# Reading an antibody interface with a DUF1877 family protein

The target is a DUF1877 family protein from Intrasporangiaceae, possibly a single domain of it.

Target sequence: MGIDVAFFSAPSDAAAAEAERRPGGPLGWPVQVGTRKTGWLRKEAVIEEAGAAFDGFAARGYDGVVNMGKLEELLTGAPYDRLEEDPRWGGEISDDDPPEDCGVLSVTDTLRDALAAAPEGALENIVGAWAQTEELAPQDGEGPTRDDLDRHLAFLHQLRDLAARAHDTGHHLYWYFQT

The site centres on a long, acidic loop, with neighbouring loops, strands and helices offering both polar and hydrophobic side chains. The binder is an antibody Fv with a heavy and a light chain.

Starting design: VH: QVQLQQSGPGLVKPSGTLSLTCAVSGATIDGYYRKSWVRQSPGRGLEWIGGISSKGNTEYSPSLKSRVTMSVDQPKNQFSLHLTSVTAADTAVYYCARRRRFFMYWGQGTLVTVSS VL: DIQLTQSPSSLSVSVGDRVTITCRASQAIKGFVAWYQQKPGKAPKLLLYATVALHSGVPSRFSGSGSGTDFTLTISSLQPEDFATYYCQHQSYGLFFGGGTKVEIK

Here is the predicted structure of the unmutated complex.
Amino acid sequence: MGIDVAFFSAPSDAAAAEAERRPGGPLGWPVQVGTRKTGWLRKEAVIEEAGAAFDGFAARGYDGVVNMGKLEELLTGAPYDRLEEDPRWGGEISDDDPPEDCGVLSVTDTLRDALAAAPEGALENIVGAWAQTEELAPQDGEGPTRDDLDRHLAFLHQLRDLAARAHDTGHHLYWYFQT
Amino acid sequence: QVQLQQSGPGLVKPSGTLSLTCAVSGATIDGYYRKSWVRQSPGRGLEWIGGISSKGNTEYSPSLKSRVTMSVDQPKNQFSLHLTSVTAADTAVYYCARRRRFFMYWGQGTLVTVSS
Amino acid sequence: DIQLTQSPSSLSVSVGDRVTITCRASQAIKGFVAWYQQKPGKAPKLLLYATVALHSGVPSRFSGSGSGTDFTLTISSLQPEDFATYYCQHQSYGLFFGGGTKVEIK
């Protein structure tokens, strides 16, 4: 996936909406705030980096909707079509018009709970099938490499750890994306 | 799965009122979603007619605003379109839609013909 | 107002061909682009969202790319079921679509 993304936790949709409006998102990524003149006809960007305000991690290449729905189907056996009925599956977090170049969508609480409760080895058992879902599979038809599987598994462990912390505090999971 | 099922007459007389209803299953219509109507004439692209936000605010295409109303029936999980004073130019396939940020769920489409 | 211009408006191709459809915005887009497939008598079907992401069940021969003013949909090896009309859409809360690209059998 060619957009910058993060998964993060927040206590409510209202708090998650603050992350949506925050420059650089929940992790306070670097943003250009201006330019300065450095010579005749030359300018350079002024960059600010606010840093993280939310518990989360960067996760380029993973979407919080289809990839997460397929993951939940594999972890729980719940049919993907039933997950689409959950208002938190890729759900809007407010009625306000968000910025055009970024946003936040909710992740289901059932996925958070399934990840938090996942037994030892559960992620390792499903990562191969998850990597081969139509939406994650390599486009060359060769199947995932060992490096692909290691990358996917590292992501799943980060997501599980975030989900466990969110579960323990009554927080929800969210997906942040920006261009 | 979320599905949108349209109903309403496919033939309307000139100067009459076009009325369509969209029933949603697999999701409620009272969340942070926009309920929309879109139409498509033969050989043309898609034309937005209007929408209702979850706050109940309506927004209509400027070219149609004087003739269009939309409404929501929350107990029935339905929303509706009314377009008055129709002419042959209003002949089109009409689609209802329910929009999340990235996903637009479409009804099956209803061809409405305006003819004597 | 942002206008989306698709090119080509139609093309004649054979099964197995690589197909590239472009969507050009009248000014730089800050947001994301979706791609839809529409067959006669059917509602548009979402193929790609967030410019690059595949919708559920969409085969990997479809891909998206682009930023700023230029966005593309690519079909790496056209299949018989891919003959259809394709539309781009700006996925902010804007309300406009590209004019469509009809992909026909040669």

All structures here are computed predictions, and all outcomes come from assessing their interfaces rather than from measurement. Numbering runs sequentially along each chain instead of following an antibody scheme. Residues marked heavy or light are the binder's. Each round is compared with the working design, the best so far.

## Round 1

Could heavy F103E with light S56E cost the binder some of its grip?

Result: Yes, the predicted grip loosens greatly, and both replacements are dropped.

Heavy Phe103, in CDR-H3, rests against target Val65 and Trp89, while light Ser56, in CDR-L2, meets target Tyr80. The variant has no reliable pose. Adding negative charges near an acidic target, one on a hydrophobic patch, is plausibly costly, but their effects cannot be separated.

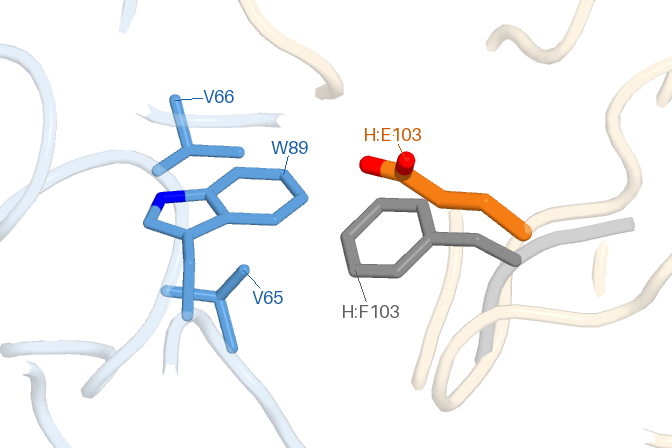
Heavy F103E, laid onto the earlier pose, near target Val65, Val66 and Trp89, with the old side chain gray, the new one orange and target residues blue. These views use one predicted model apiece and draw its polar contacts as dashes; some don't hold up in repeat predictions, and the text doesn't count them.

## Round 2

In which direction does light Y93S push binding?

Result: Nowhere; predicted binding stays about level, so tyrosine remains.

In CDR-L3, light Tyr93 hydrogen-bonds to target Glu92 and lies against Pro98. The short serine makes no lasting contact, which suggests those interactions contribute little.

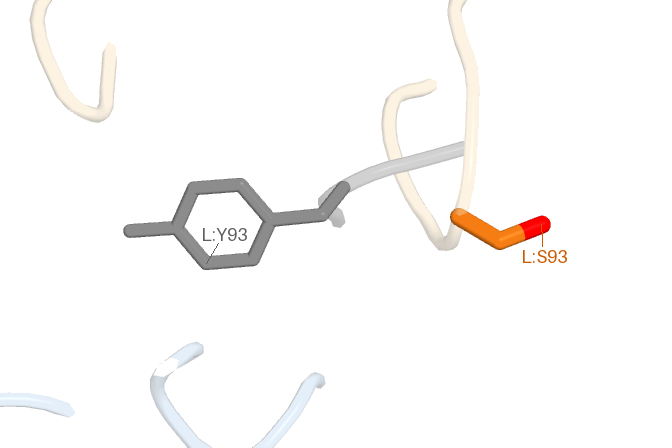
Light Y93S, with the old binder laid onto the new pose and no target residue close enough to draw.

## Round 3

Would the heavy R101W variant bind more weakly than the working design, or more strongly?

Result: Far more weakly, the prediction says. Arginine stays.

Heavy Arg101, in CDR-H3, lies against target Pro98 and Phe177 and hydrogen-bonds to the backbone of Pro99, Glu100 and Cys102. Its own backbone bonds to target Glu92. With tryptophan, no trustworthy pose emerges. A rigid, neutral ring probably cannot match arginine's reach and its fan of hydrogen-bond donors.

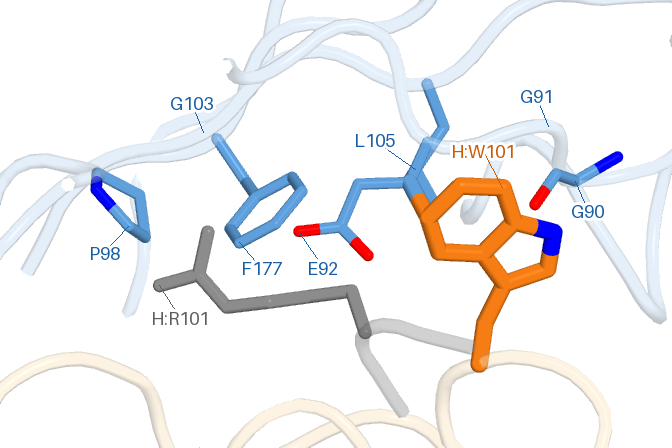
Heavy R101W among target residues including Glu92, Pro98, Leu105 and Phe177.

## Round 4

Might light Y49M weaken the binder's hold?

Result: Yes, the modelled hold weakens sharply, and methionine is set aside.

Light Tyr49, a framework residue, hydrogen-bonds to target Asp63 and leans on Val66. Methionine lacks the hydroxyl and only grazes Val66, and the salt bridge from heavy Lys55 to target Asp96 also disappears. Tyrosine seems to suit a spot that needs both a donor and a packing surface.

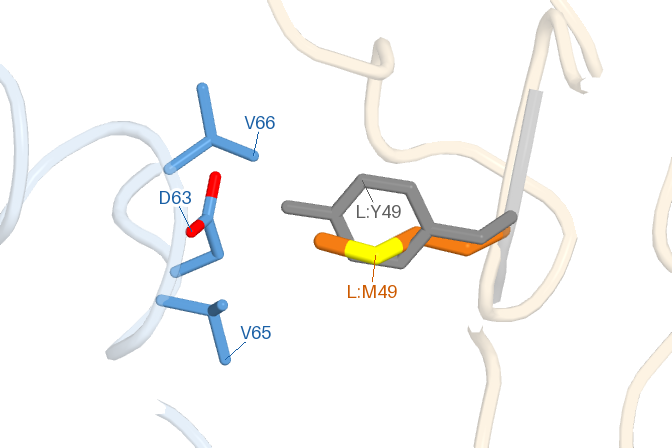
Light Y49M beside target Asp63, Val65 and Val66.

## Round 5

Which way do heavy E59Y and heavy R100K together move binding?

Result: Upward, by prediction. Both enter the working design.

At heavy position 59, in CDR-H2, neither residue contacts the target consistently in this comparison. In CDR-H3, heavy Arg100 bonds to the backbone of target Asp86 and Trp89, and lysine keeps only the Trp89 bond. These contacts do not explain the gain. Removing a glutamate may ease repulsion from the acidic loop, but neither replacement is tested alone.

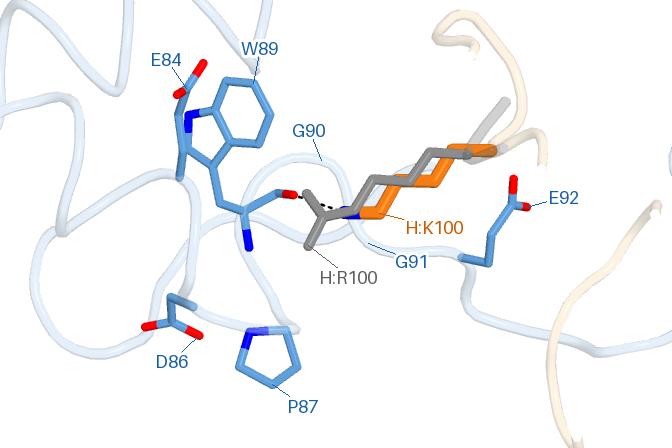
Heavy R100K near target Asp86, Trp89, Gly90 and Glu92.

## Round 6

Is the heavy S53N variant a weaker binder or a stronger one?

Result: It is predicted to be stronger, and asparagine is carried forward.

Heavy Ser53, in CDR-H2, only brushes target Asp97. Asparagine reaches farther and hydrogen-bonds to it. An amide donor suits an aspartate, so this bond is a reasonable explanation for the gain.

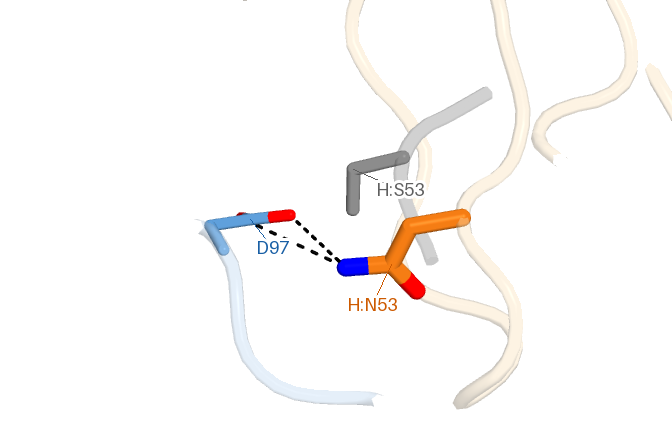
Heavy S53N next to target Asp97.

## Round 7

Could light Y49I cost the binder some grip?

Result: Yes, the computed grip is much looser. Tyrosine stays.

The branched, nonpolar isoleucine holds neither target Asp63 nor Val66. Distant contacts shift too: the working design's salt bridge from heavy Arg34 to target Glu92 goes, as does its hydrogen bond from heavy Tyr59 to target Asp97. A new salt bridge between heavy Arg101 and target Glu20 apparently cannot compensate.

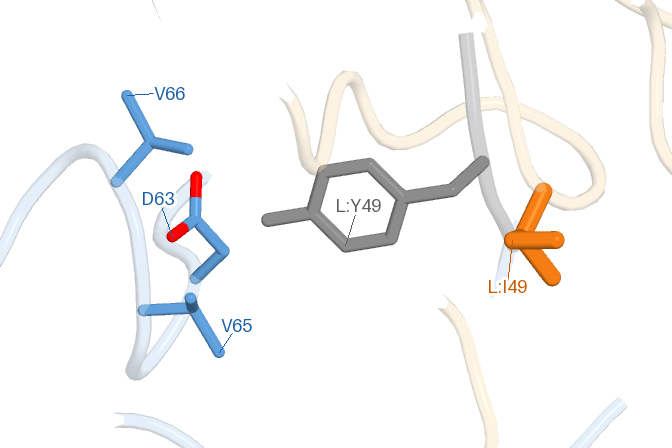
Light Y49I beside target Asp63, Val65 and Val66.

## Round 8

In which direction does light Y49H push binding?

Result: Steeply downward in the model, so the working design stands.

Histidine is aromatic and can donate a hydrogen bond, yet it keeps neither of tyrosine's contacts with target Asp63 and Val66. The same heavy Arg34 and Tyr59 interactions vanish. Taken with methionine and isoleucine, this suggests the position needs tyrosine's particular combination of ring, length and hydroxyl.

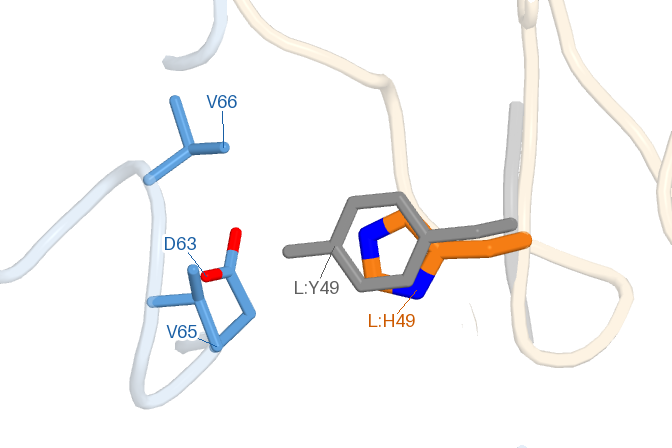
Light Y49H beside target Asp63, Val65 and Val66.

## Round 9

Would the light A53F variant bind more weakly or more strongly?

Result: More strongly, going by the prediction. Phenylalanine joins the working design.

Light Ala53, in CDR-L2, scarcely reaches target Asp63. Phenylalanine settles against target Ile3, Val5, Asp63 and Trp175, and light Tyr49 now also packs against Asp63. The ring probably covers a largely hydrophobic patch that alanine leaves open.

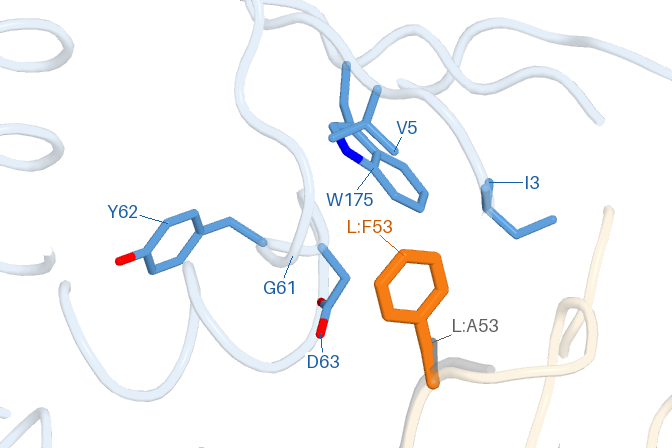
Light A53F among target Ile3, Val5, Asp63 and Trp175.

## Round 10

Might light Y93W loosen the binder's hold?

Result: No, the predicted hold is much as before, and the replacement is not kept.

Light Tyr93 now rests on target Asp97, which tryptophan only skims. The larger ring seems to find nothing extra to cover.

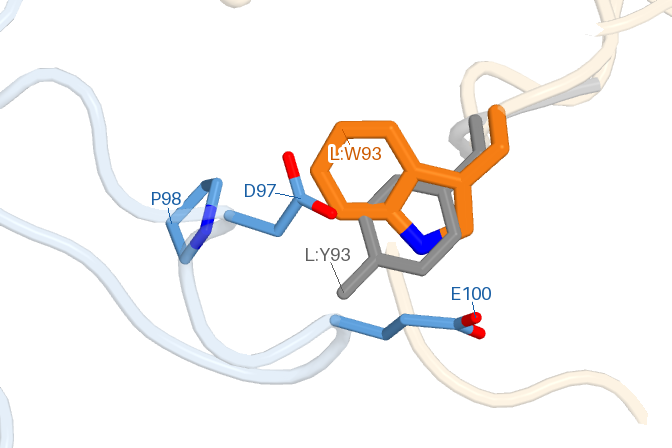
Light Y93W near target Asp97, Pro98 and Glu100.

## Round 11

Which way do heavy Y32N and light V52T together move binding?

Result: Neither way; computed binding holds roughly steady. Neither is adopted.

Heavy Tyr32, in CDR-H1, lies along the target loop from Glu92 to Asp95, whereas asparagine hydrogen-bonds to the Glu92 backbone. In CDR-L2, light Val52 packs against target Ile3, which threonine hardly meets. Elsewhere, heavy Asn53 and Ser54 lose their bonds to the loop, while heavy Arg101 gains packing on target Glu92. Gains and losses may cancel.

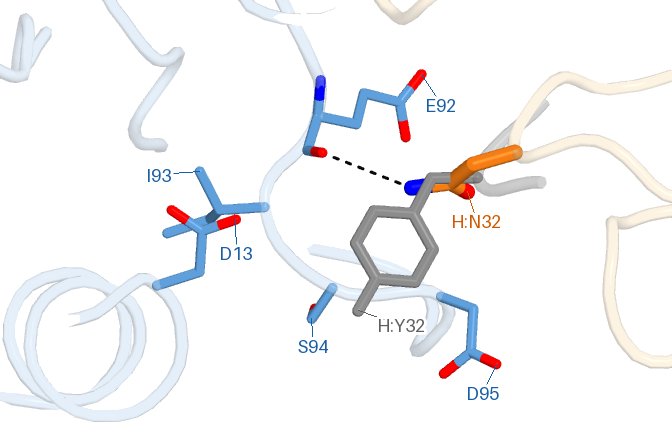
Heavy Y32N beside target Glu92, Ile93, Ser94 and Asp95.

## Round 12

Would heavy Y32N alone make a weaker binder or a stronger one?

Result: Probably neither; the predictions are roughly equal, and tyrosine remains.

Asparagine again bonds to the backbone of target Glu92 and now also packs against that residue. A local polar contact can apparently stand in for the ring's broad one. Comparison with the previous round suggests that light V52T matters little too.

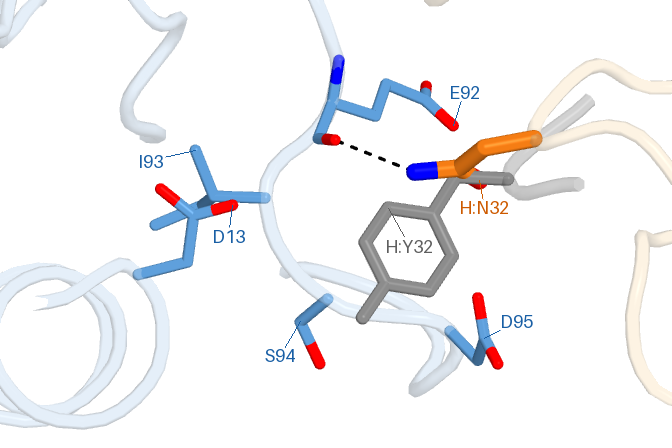
Heavy Y32N on its own, near target Glu92, Ile93, Ser94 and Asp95.

## Round 13

Could light S92M cost the binder some grip?

Result: No, the modelled grip stays about the same. Serine is retained.

Light Ser92, in CDR-L3, is barely within reach of target Glu100. Methionine packs against it, but a nonpolar chain likely earns little from a glutamate. Heavy Asn53 also loses its bond to target Asp97 with no net penalty, a reason for caution about that bond's importance.

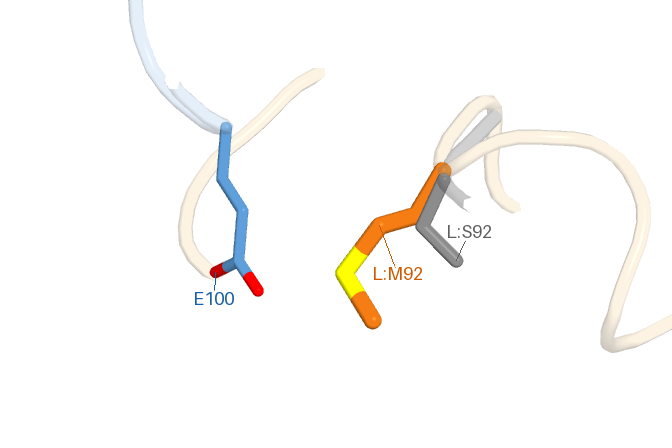
Light S92M next to target Glu100.

## Round 14

In which direction does heavy K100Q push binding?

Result: Predicted binding stays put, and so does lysine.

Glutamine preserves heavy Lys100's hydrogen bond to the target Trp89 backbone, and adds packing and a backbone bond at Gly90. The heavy Asn53 bond again drops out. Donating to the backbone seems to matter more here than carrying a charge.

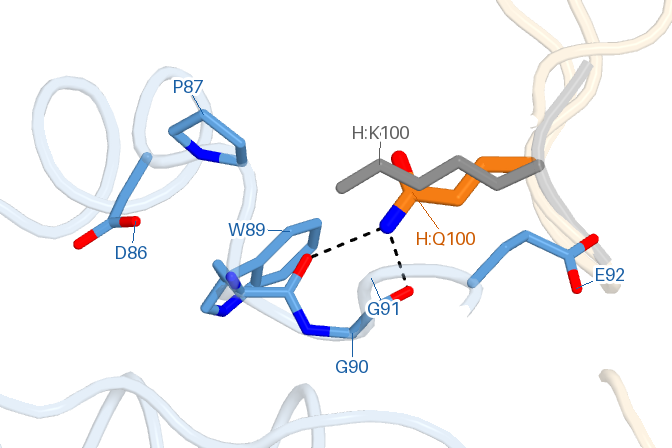
Heavy K100Q near target Asp86, Trp89 and Gly90.

## Round 15

Would the heavy F103V variant bind more weakly or more strongly?

Result: About equally, as modelled. Phenylalanine remains.

Heavy Phe103 now rests on target Val65, whereas valine meets Trp89. A smaller hydrophobic side chain evidently suffices, so losing the ring is unlikely by itself to explain round 1.

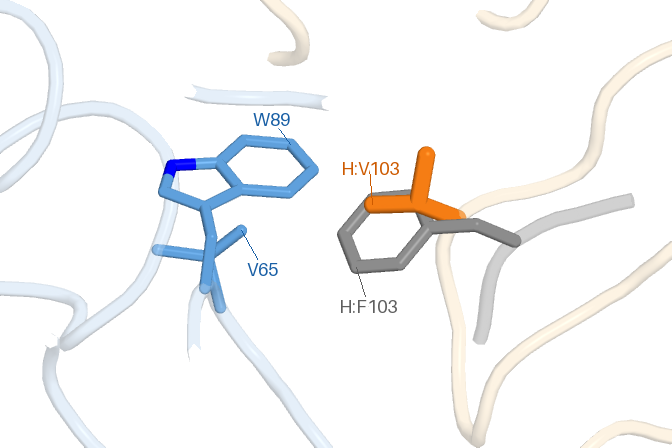
Heavy F103V beside target Val65 and Trp89.

## Round 16

Might light Y93S loosen the hold of the current working design?

Result: No, the expected hold hardly changes, and serine is not adopted.

Serine gives up tyrosine's contact with target Asp97. Heavy Arg34, Asn53 and Ser54 lose bonds to the acidic loop, while the light Lys30 backbone gains one to target Thr179. With small and large side chains performing alike, light position 93 appears peripheral.

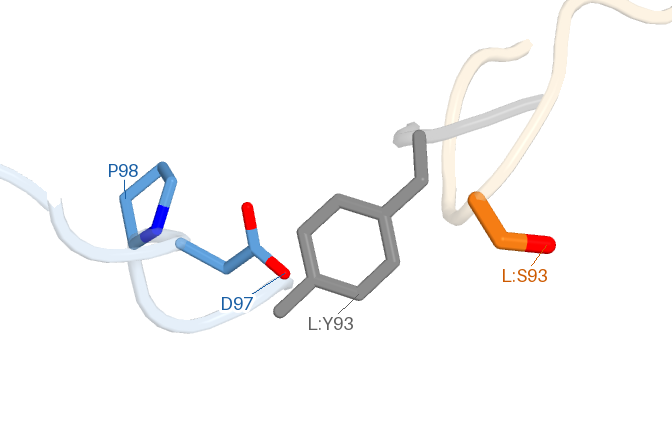
Light Y93S near target Asp97 and Pro98.

## Round 17

Which way do heavy F102W and light F32Y together move binding?

Result: Downward, by prediction. Both are discarded.

Heavy Phe102, in CDR-H3, sits against target Leu105 and Phe177, and tryptophan keeps only Phe177. Light Phe32, in CDR-L1, contacts target Ile3, Asp101, Cys102, Phe177 and Thr179. Tyrosine loses Cys102 but hydrogen-bonds to the Asp101 backbone. Both rings approach target Phe177, so enlarging them may crowd that area, though neither replacement can be singled out.

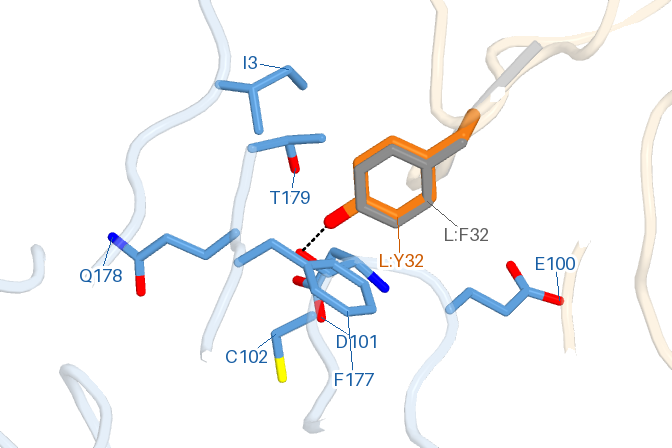
Light F32Y among target Ile3, Asp101, Cys102, Phe177 and Thr179.

## What this target wants from a binder

The best design is the one from round 9, carrying heavy S53N, E59Y and R100K and light A53F. It has a confidently modelled interface and is predicted to bind far better than the start.

Final design: VH: QVQLQQSGPGLVKPSGTLSLTCAVSGATIDGYYRKSWVRQSPGRGLEWIGGINSKGNTYYSPSLKSRVTMSVDQPKNQFSLHLTSVTAADTAVYYCARRKRFFMYWGQGTLVTVSS VL: DIQLTQSPSSLSVSVGDRVTITCRASQAIKGFVAWYQQKPGKAPKLLLYATVFLHSGVPSRFSGSGSGTDFTLTISSLQPEDFATYYCQHQSYGLFFGGGTKVEIK

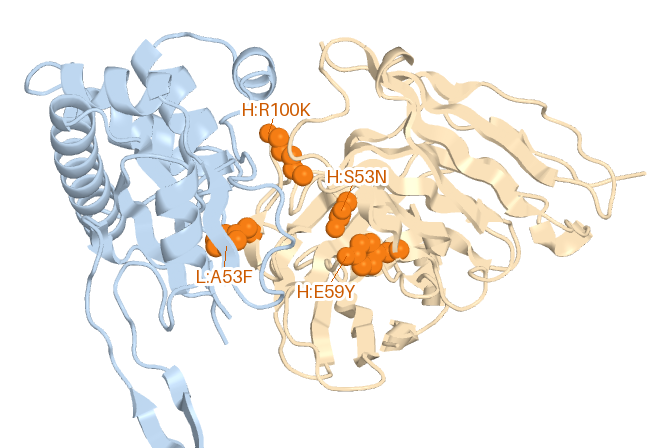
The final complex, with the target pale blue, the binder pale orange and side chains that differ from the start as orange spheres.

The predictions favor hydrophobic cover over the target's strands. Light Phe53 supplies it at target Ile3, Val5 and Trp175, while heavy Phe102 and light Phe32 meet target Phe177. Heavy position 103 accepts either phenylalanine or valine.

Along the acidic loop, they favor hydrogen-bond donors and positive charge: heavy Asn53 and Tyr59 toward target Asp97, heavy Arg34 and Lys55 toward target Glu92 and Asp96, and lysine or glutamine at heavy position 100 toward the target Trp89 backbone. Heavy position 32 and light positions 52, 92 and 93 tolerate the replacements tried.

The clearest anchors are heavy Arg101, reaching the loop's backbone, and light Tyr49, bonding to target Asp63. The predictions argue against replacing either, against placing glutamates at heavy 103 and light 56 together, and against enlarging the rings at heavy 102 and light 32 together.